Mutating a minibinder against a Caudoviricetes major tail protein

The target is the major tail protein of an unclassified Caudoviricetes virus, possibly just one domain of it.

Target sequence: MARTFRIYNGSDMLKEGASLNVLDDLKPATKYNLFISVVEDGKESAKVAVPEFTTKAATVAVTGVTITPETAEVVVGATTRLTAIVAPVKASNKKVTFSSSDKDVATVGSDGTVSGVATGEATITVTTEDGDKTDTAVIIVAEASAE

Starting minibinder: FEENELYVVVFVAFIIDRDTGEEVDGSTKVYVADFNTEEEFEEVAEEAVEDIAEENDFEAGEYEANPESDFEVDAIDENGNEYILRFIRVVFKQ

Predicted starting complex, target first:
Amino acid sequence: MARTFRIYNGSDMLKEGASLNVLDDLKPATKYNLFISVVEDGKESAKVAVPEFTTKAATVAVTGVTITPETAEVVVGATTRLTAIVAPVKASNKKVTFSSSDKDVATVGSDGTVSGVATGEATITVTTEDGDKTDTAVIIVAEASAE
Amino acid sequence: FEENELYVVVFVAFIIDRDTGEEVDGSTKVYVADFNTEEEFEEVAEEAVEDIAEENDFEAGEYEANPESDFEVDAIDENGNEYILRFIRVVFKQ
């Protein structure tokens, strides 16, 4: 009596059900050539093709971040660069942010460039967007030489 | 599209993260239903949108669904992250 729909990938039936028939849990990075047929009164219709689509590849999660160098010295008015290395190398989202523990001593830009503001010590923290993994570097800001 | 004829719709649906512009991993779903009228098509589309929204705890925005075009829905999760729900439709006459 009620109609059902069969969803095939190639010759393999993936799902059968009445309206609304839902197919989920598709494999990542997979091309699907789906076909739909209708079953009514024990009779199956001809298959109709769904335009081909490919699912997104699985994302690789961030497991950690390392800031290099772990300690750096910069003179007042000068800059140095910190590098953030996100693990694993294949991580899908490698975006990070930087922060300074004391902006009156040292500031840090979005690219990891540290500016020495005044003598002292500041800790720069890098944080990953994916998973909030962190690491720190210590920045020592020294007086410029009188010359 | 002709009223009072039986049609089948297939939605291939997925979620796009608006900030990254990338498809959300594992978000692809396929919906199959029949309909006779444009109103029934709209009901099927609503069921599909609600299915995705409930599964992800989204608040879905306004959209218009009709048998002749694909559609998208803006969505927001509980944390204010923004998404696009994209529905690719295939309609064929039974």

All structures and binding outcomes described here came from computational prediction, and none was measured.

The first variant was Lys29Met, in the binder's second strand, where the lysine rested against the target's Asp24. It came out far behind the starting design in the prediction, and the model could not place it on the target with confidence. Methionine keeps much of lysine's length but has no charge, so losing a positive group beside an aspartate may have been the problem.

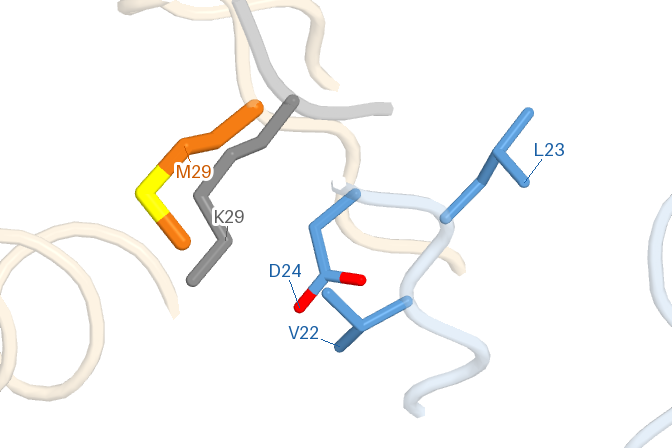
Lys29Met overlaid on the earlier pose near the target's Val22, Leu23 and Asp24, with the old side chain gray, the new one orange and target residues blue. The close-ups each come from a single predicted structure, whose polar contacts are dashed; the description keeps to bonds found in a majority of the models.

Thr28Ser changed the loop residue just before that strand, which sat against the target's Leu26 and Thr55. This variant ranked lower. Serine only grazed those two residues, suggesting that threonine's extra methyl group supplied useful packing.

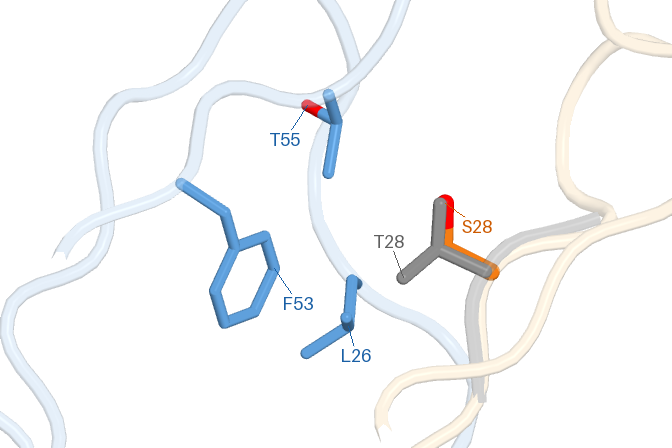
Thr28Ser with the target's Leu26, Phe53 and Thr55.

Next came Val30Thr in the second strand. The valine made a backbone hydrogen bond with the target's Leu23 and nestled against Leu23 and Leu34. The variant fell far behind in the prediction and had no reliable binding pose. Threonine has almost the same shape as valine, so the likely cost was putting a hydroxyl among hydrophobic side chains.

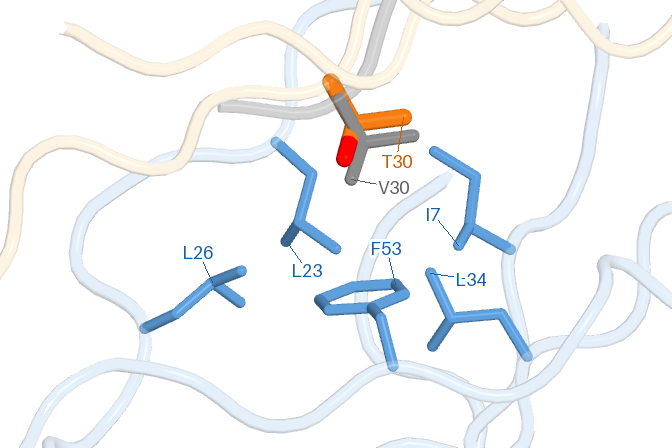
Val30Thr superimposed on the earlier pose, with the target's Ile7, Leu23, Leu26, Leu34 and Phe53.

Lys29Ser put a small polar residue in place of the lysine lying against the target's Asp24. It ranked far lower, and its position on the target was uncertain. Serine gives up both the charge and the reach of lysine, and either loss could have mattered.

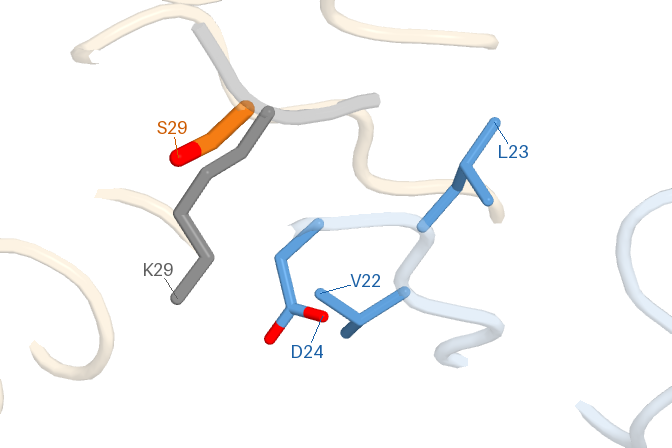
Lys29Ser overlaid on the earlier pose, beside the target's Val22, Leu23 and Asp24.

Ala48Leu enlarged a residue in the binder's helix that only brushed the target's Leu20. The variant came out behind in the prediction, so the starting design remained the running best. The leucine did make proper contact with Leu20, as did the binder's Glu47. The binder's Thr28 and Val30 also reached the target's Phe53, but Val30 lost its packing against Leu23. Leucine may have been bulky enough to nudge the second strand out of its preferred fit.

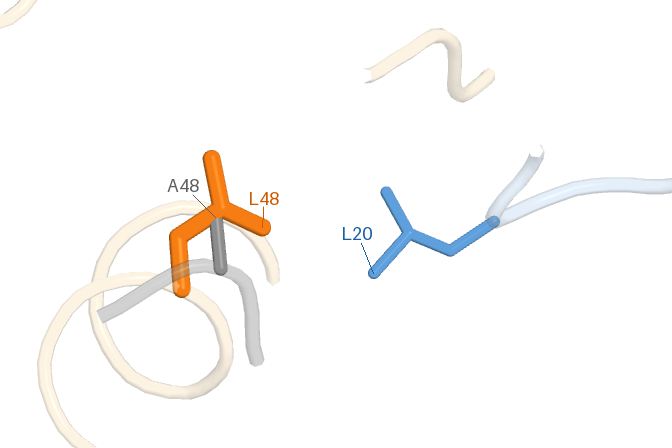
Ala48Leu next to the target's Leu20.

Val49Ile altered the neighboring helix position, where the valine had no consistent contact with the target. It ranked higher and became the running best, so Ile49 was carried into the variants that followed. The isoleucine made no lasting contact either, leaving the gain unexplained by the interface. Better packing within the binder is one possibility.

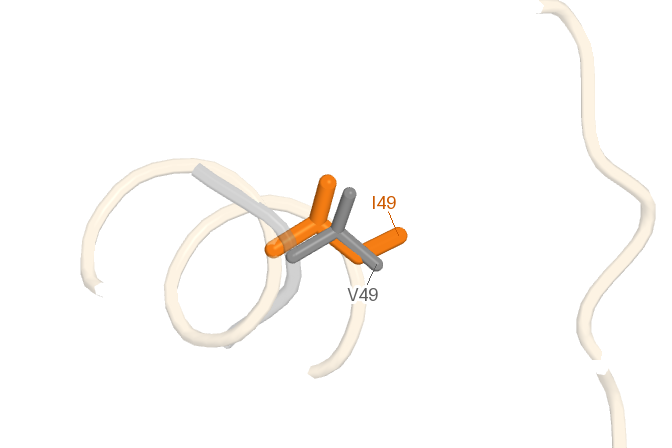
Val49Ile, with no target residue near enough to be drawn.

Val32Arg returned to the second strand. This valine lay against the target's Phe5, Ile7 and Ile36, and its backbone hydrogen-bonded to that of Asn21. The prediction put the variant far behind the running best and gave it no dependable placement. A long, charged arginine was probably hard to accommodate in that hydrophobic cluster.

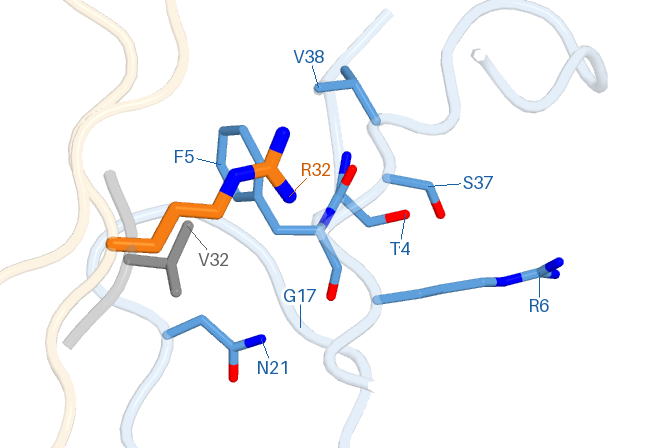
Val32Arg laid over the earlier pose, with the target's Thr4, Phe5, Arg6, Gly17, Asn21, Ser37 and Val38.

One position along, Ala33Gly removed a methyl group from a residue that, in the running best, only skimmed the target's Phe5, Ser19 and Leu20. It ranked far lower. Glycine kept the same faint contacts, so these did not account for the drop. Glycine is flexible and a poor strand former, and it may have loosened the segment that pairs with the target.

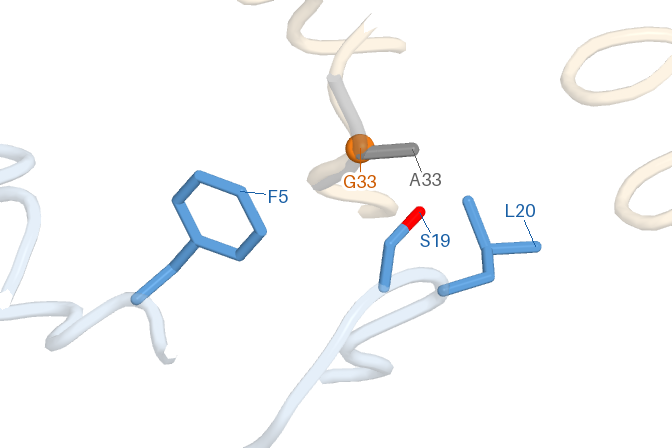
Ala33Gly with the target's Phe5, Ser19 and Leu20.

Lys29Gln offered a fairly long, neutral, polar substitute for the lysine touching the target's Asp24. This variant came out far behind in the prediction, without a trustworthy pose. Methionine, serine and glutamine differ in size and polarity, but all lack a positive charge. That made attraction to Asp24 the simplest inference, although the lysine's modelled contact was packing rather than a defined salt bridge.

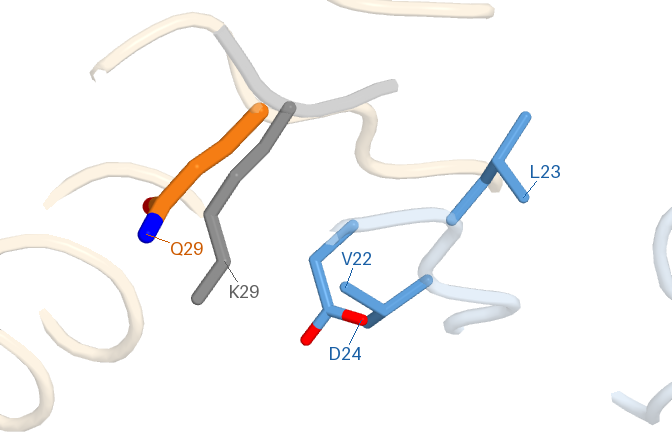
Lys29Gln superimposed on the earlier pose, near the target's Val22, Leu23 and Asp24.

Ala48Val revisited the helix alanine at the fringe of the target's Leu20. It came out ahead in the prediction, and the running best now carried Ala48Val+Val49Ile. The valine settled against Leu20. Elsewhere, the binder's Phe14 and Thr28 gained contact with the target's Phe53, and its Glu22 formed a salt bridge with the target's Lys56.

Leucine had also reached Leu20, so that contact alone was not enough. The smaller valine plausibly filled the gap without costing Val30 its contact with the target's Leu23. The comparison was imperfect, however, because leucine had been tried before Ile49 was present.

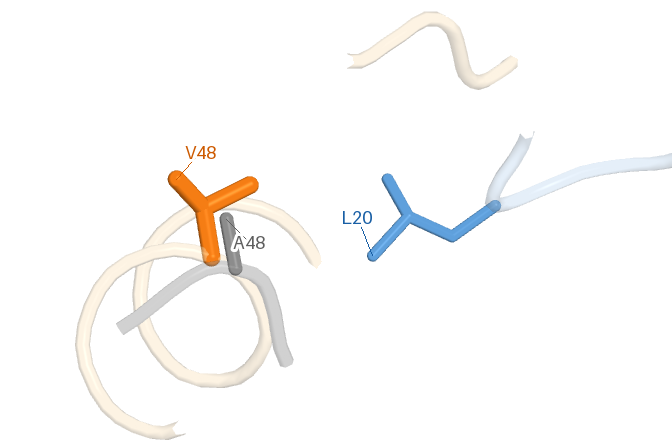
Ala48Val next to the target's Leu20.

Asp51Gln removed a negative charge from a helix position with no regular target contact. The variant ranked about level with the running best and was not kept. Glutamine came just within reach of the target's Leu20 and Val22, presumably too lightly to matter.

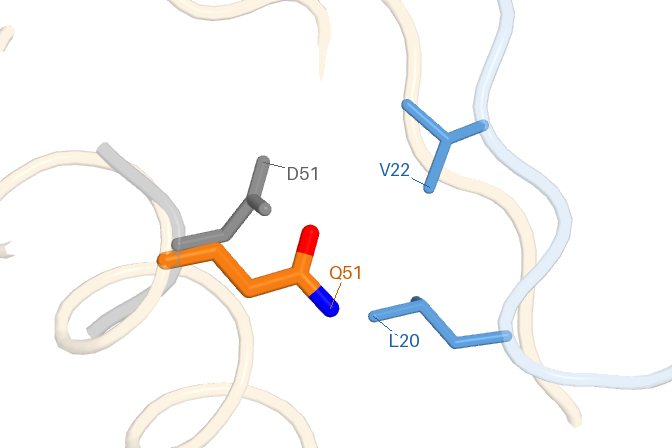
Asp51Gln with the target's Leu20 and Val22.

Phe14Tyr added a hydroxyl to a ring in the binder's first strand that leaned on the target's Phe53. The ranking hardly moved, and phenylalanine stayed. Tyrosine held no consistent contact with the target, and both the salt bridge from the binder's Glu22 to Lys56 and the contact from its Glu47 to Leu20 disappeared. All three interactions therefore looked dispensable.

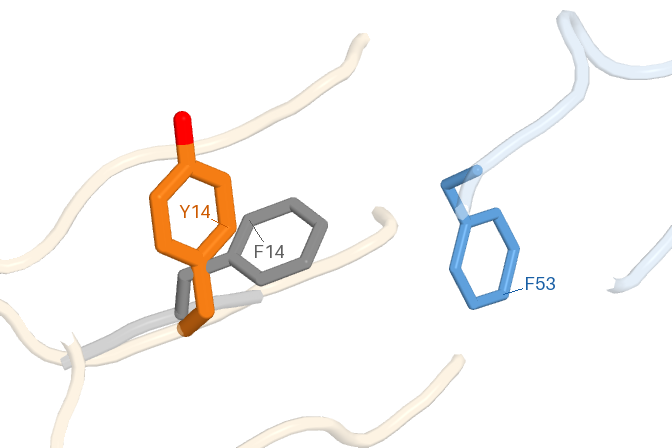
Phe14Tyr beside the target's Phe53.

Val32Asp placed a short acidic side chain where valine met the target's Phe5, Ile7 and Ile36 and paired with the backbone of Asn21. It ranked far lower, with no convincing docked arrangement. Since both a large positive residue and a small negative one had fared badly here, burying a charge in a hydrophobic patch seemed a better explanation than size alone.

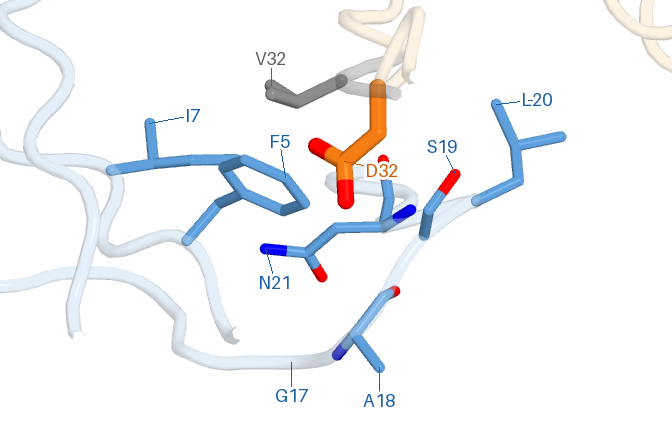
Val32Asp overlaid on the earlier pose, with the target's Phe5, Ile7, Gly17, Ala18, Ser19, Leu20 and Asn21.

Val30Asp made the same substitution at the valine that touched the target's Leu23 and Leu34 and bonded to the backbone of Leu23. The prediction left it far behind and could not settle where it sat. Together with the threonine result, this suggested a site that tolerates polar groups poorly, whether charged or neutral.

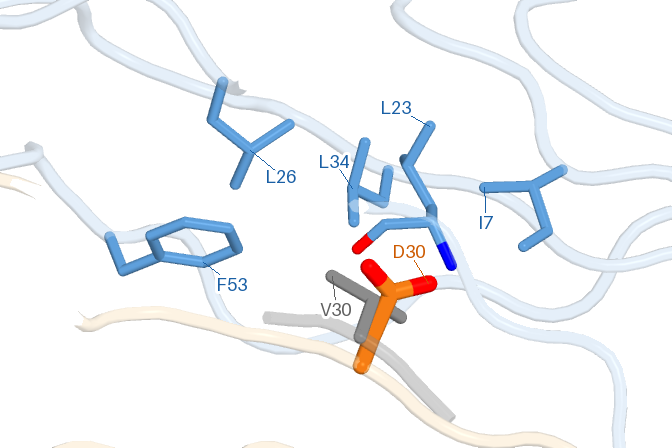
Val30Asp laid over the earlier pose, among the target's Ile7, Leu23, Leu26, Leu34 and Phe53.

Glu23Ser shortened a binder loop residue that lay alongside the target's Lys56. It finished roughly even in the prediction and was not carried forward. Serine kept only a glancing contact with Lys56. At the other end of the binder chain, Phe92 picked up the target's Val38 while Val90 lost Pro51. The glutamate apparently contributed little, perhaps because charge interactions in exposed loops are weakened by water.

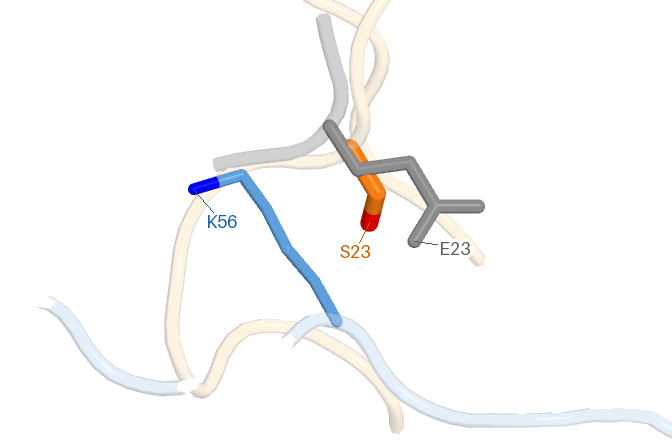
Glu23Ser near the target's Lys56.

Gln94Asn trimmed one methylene from the binder's C-terminal residue, which rested on the target's Val38. It ranked about the same, so the running best was unchanged. Asparagine still reached Val38, suggesting that either amide could serve. The contact between the binder's Glu47 and the target's Leu20 was lost, again with no evident penalty.

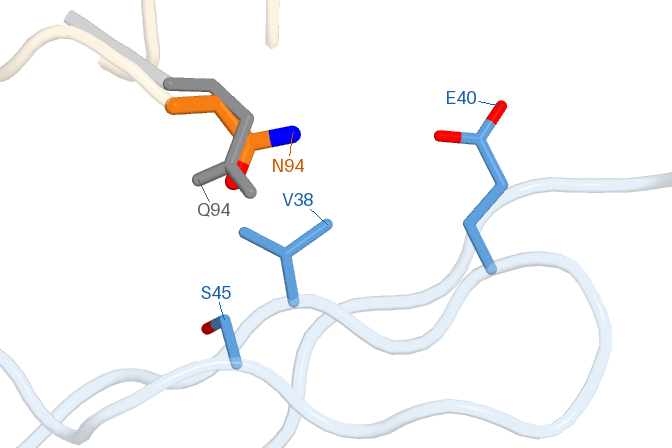
Gln94Asn with the target's Val38, Glu40 and Ser45.

Asp25Lys reversed the charge of a binder loop residue that hydrogen-bonded to both the backbone and the side chain of the target's Thr59. The variant came out behind in the prediction. Lysine lay against Thr59 but made neither bond, which was the likely cost, since its amine cannot accept hydrogen bonds as a carboxylate does. The binder's Glu47 also lost the target's Leu20, but that had happened in variants whose ranking held steady.

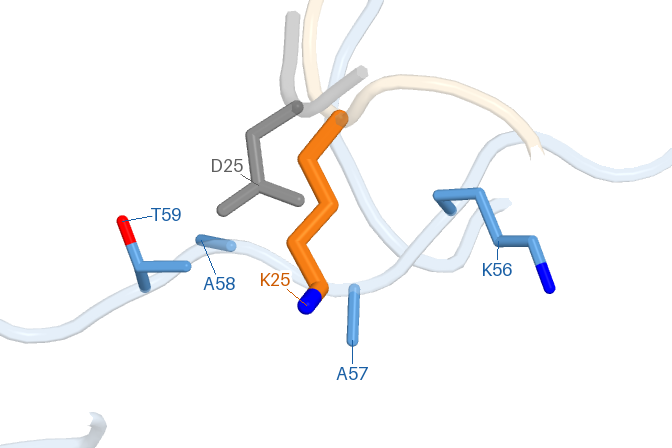
Asp25Lys with the target's Lys56, Ala57, Ala58 and Thr59.

The best design overall was Ala48Val+Val49Ile. It ranked far higher than the starting design, and its interface was predicted with confidence.

Final sequence: FEENELYVVVFVAFIIDRDTGEEVDGSTKVYVADFNTEEEFEEVAEEVIEDIAEENDFEAGEYEANPESDFEVDAIDENGNEYILRFIRVVFKQ

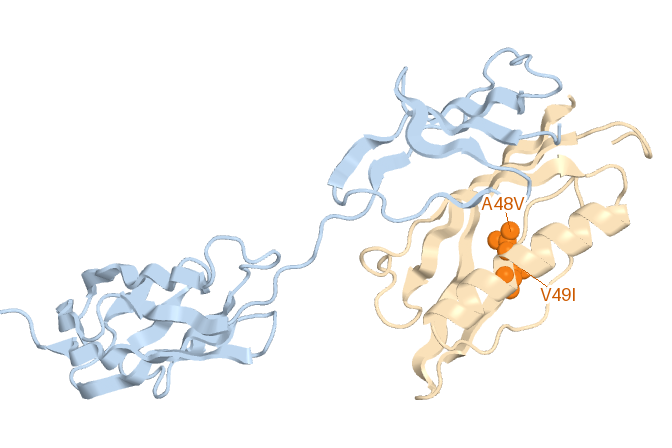
The whole final complex, with the target pale blue, the binder pale orange and the side chains that differ from the start as orange spheres.

For this target, the predictions favor a binder strand that pairs with the backbone at Asn21 and Leu23 and presents compact hydrophobic side chains. The binder's Val30 meets the target's Leu23 and Leu34, while its Val32 meets Phe5, Ile7 and Ile36. Around those valines, the preferred binder residues are lysine at 29 beside the target's Asp24, threonine at 28 against Leu26, Phe53 and Thr55, and alanine over glycine at 33. In the preceding loop, the binder's Asp25 supplies hydrogen bonds to the target's Thr59.

In the binder's helix, the predictions favor a modest hydrophobic residue at 48 against the target's Leu20, with valine doing best of those tried, and isoleucine at 49 for reasons the contacts do not reveal. Binder positions 14, 23, 51 and 94 each tolerated the one substitution tested. The modelled interface also includes hydrophobic contacts from the binder's Val8, Val10, Val12, Ile88, Val90 and Phe92, and a salt bridge from its Asp34 to the target's Arg3, but these positions were never varied.

The changes to avoid in the binder, according to the predictions, are a polar group at 30, a charge at 32, a neutral residue at 29 and glycine at 33. Serine at 28, leucine at 48 and lysine at 25 carry smaller but clear predicted costs.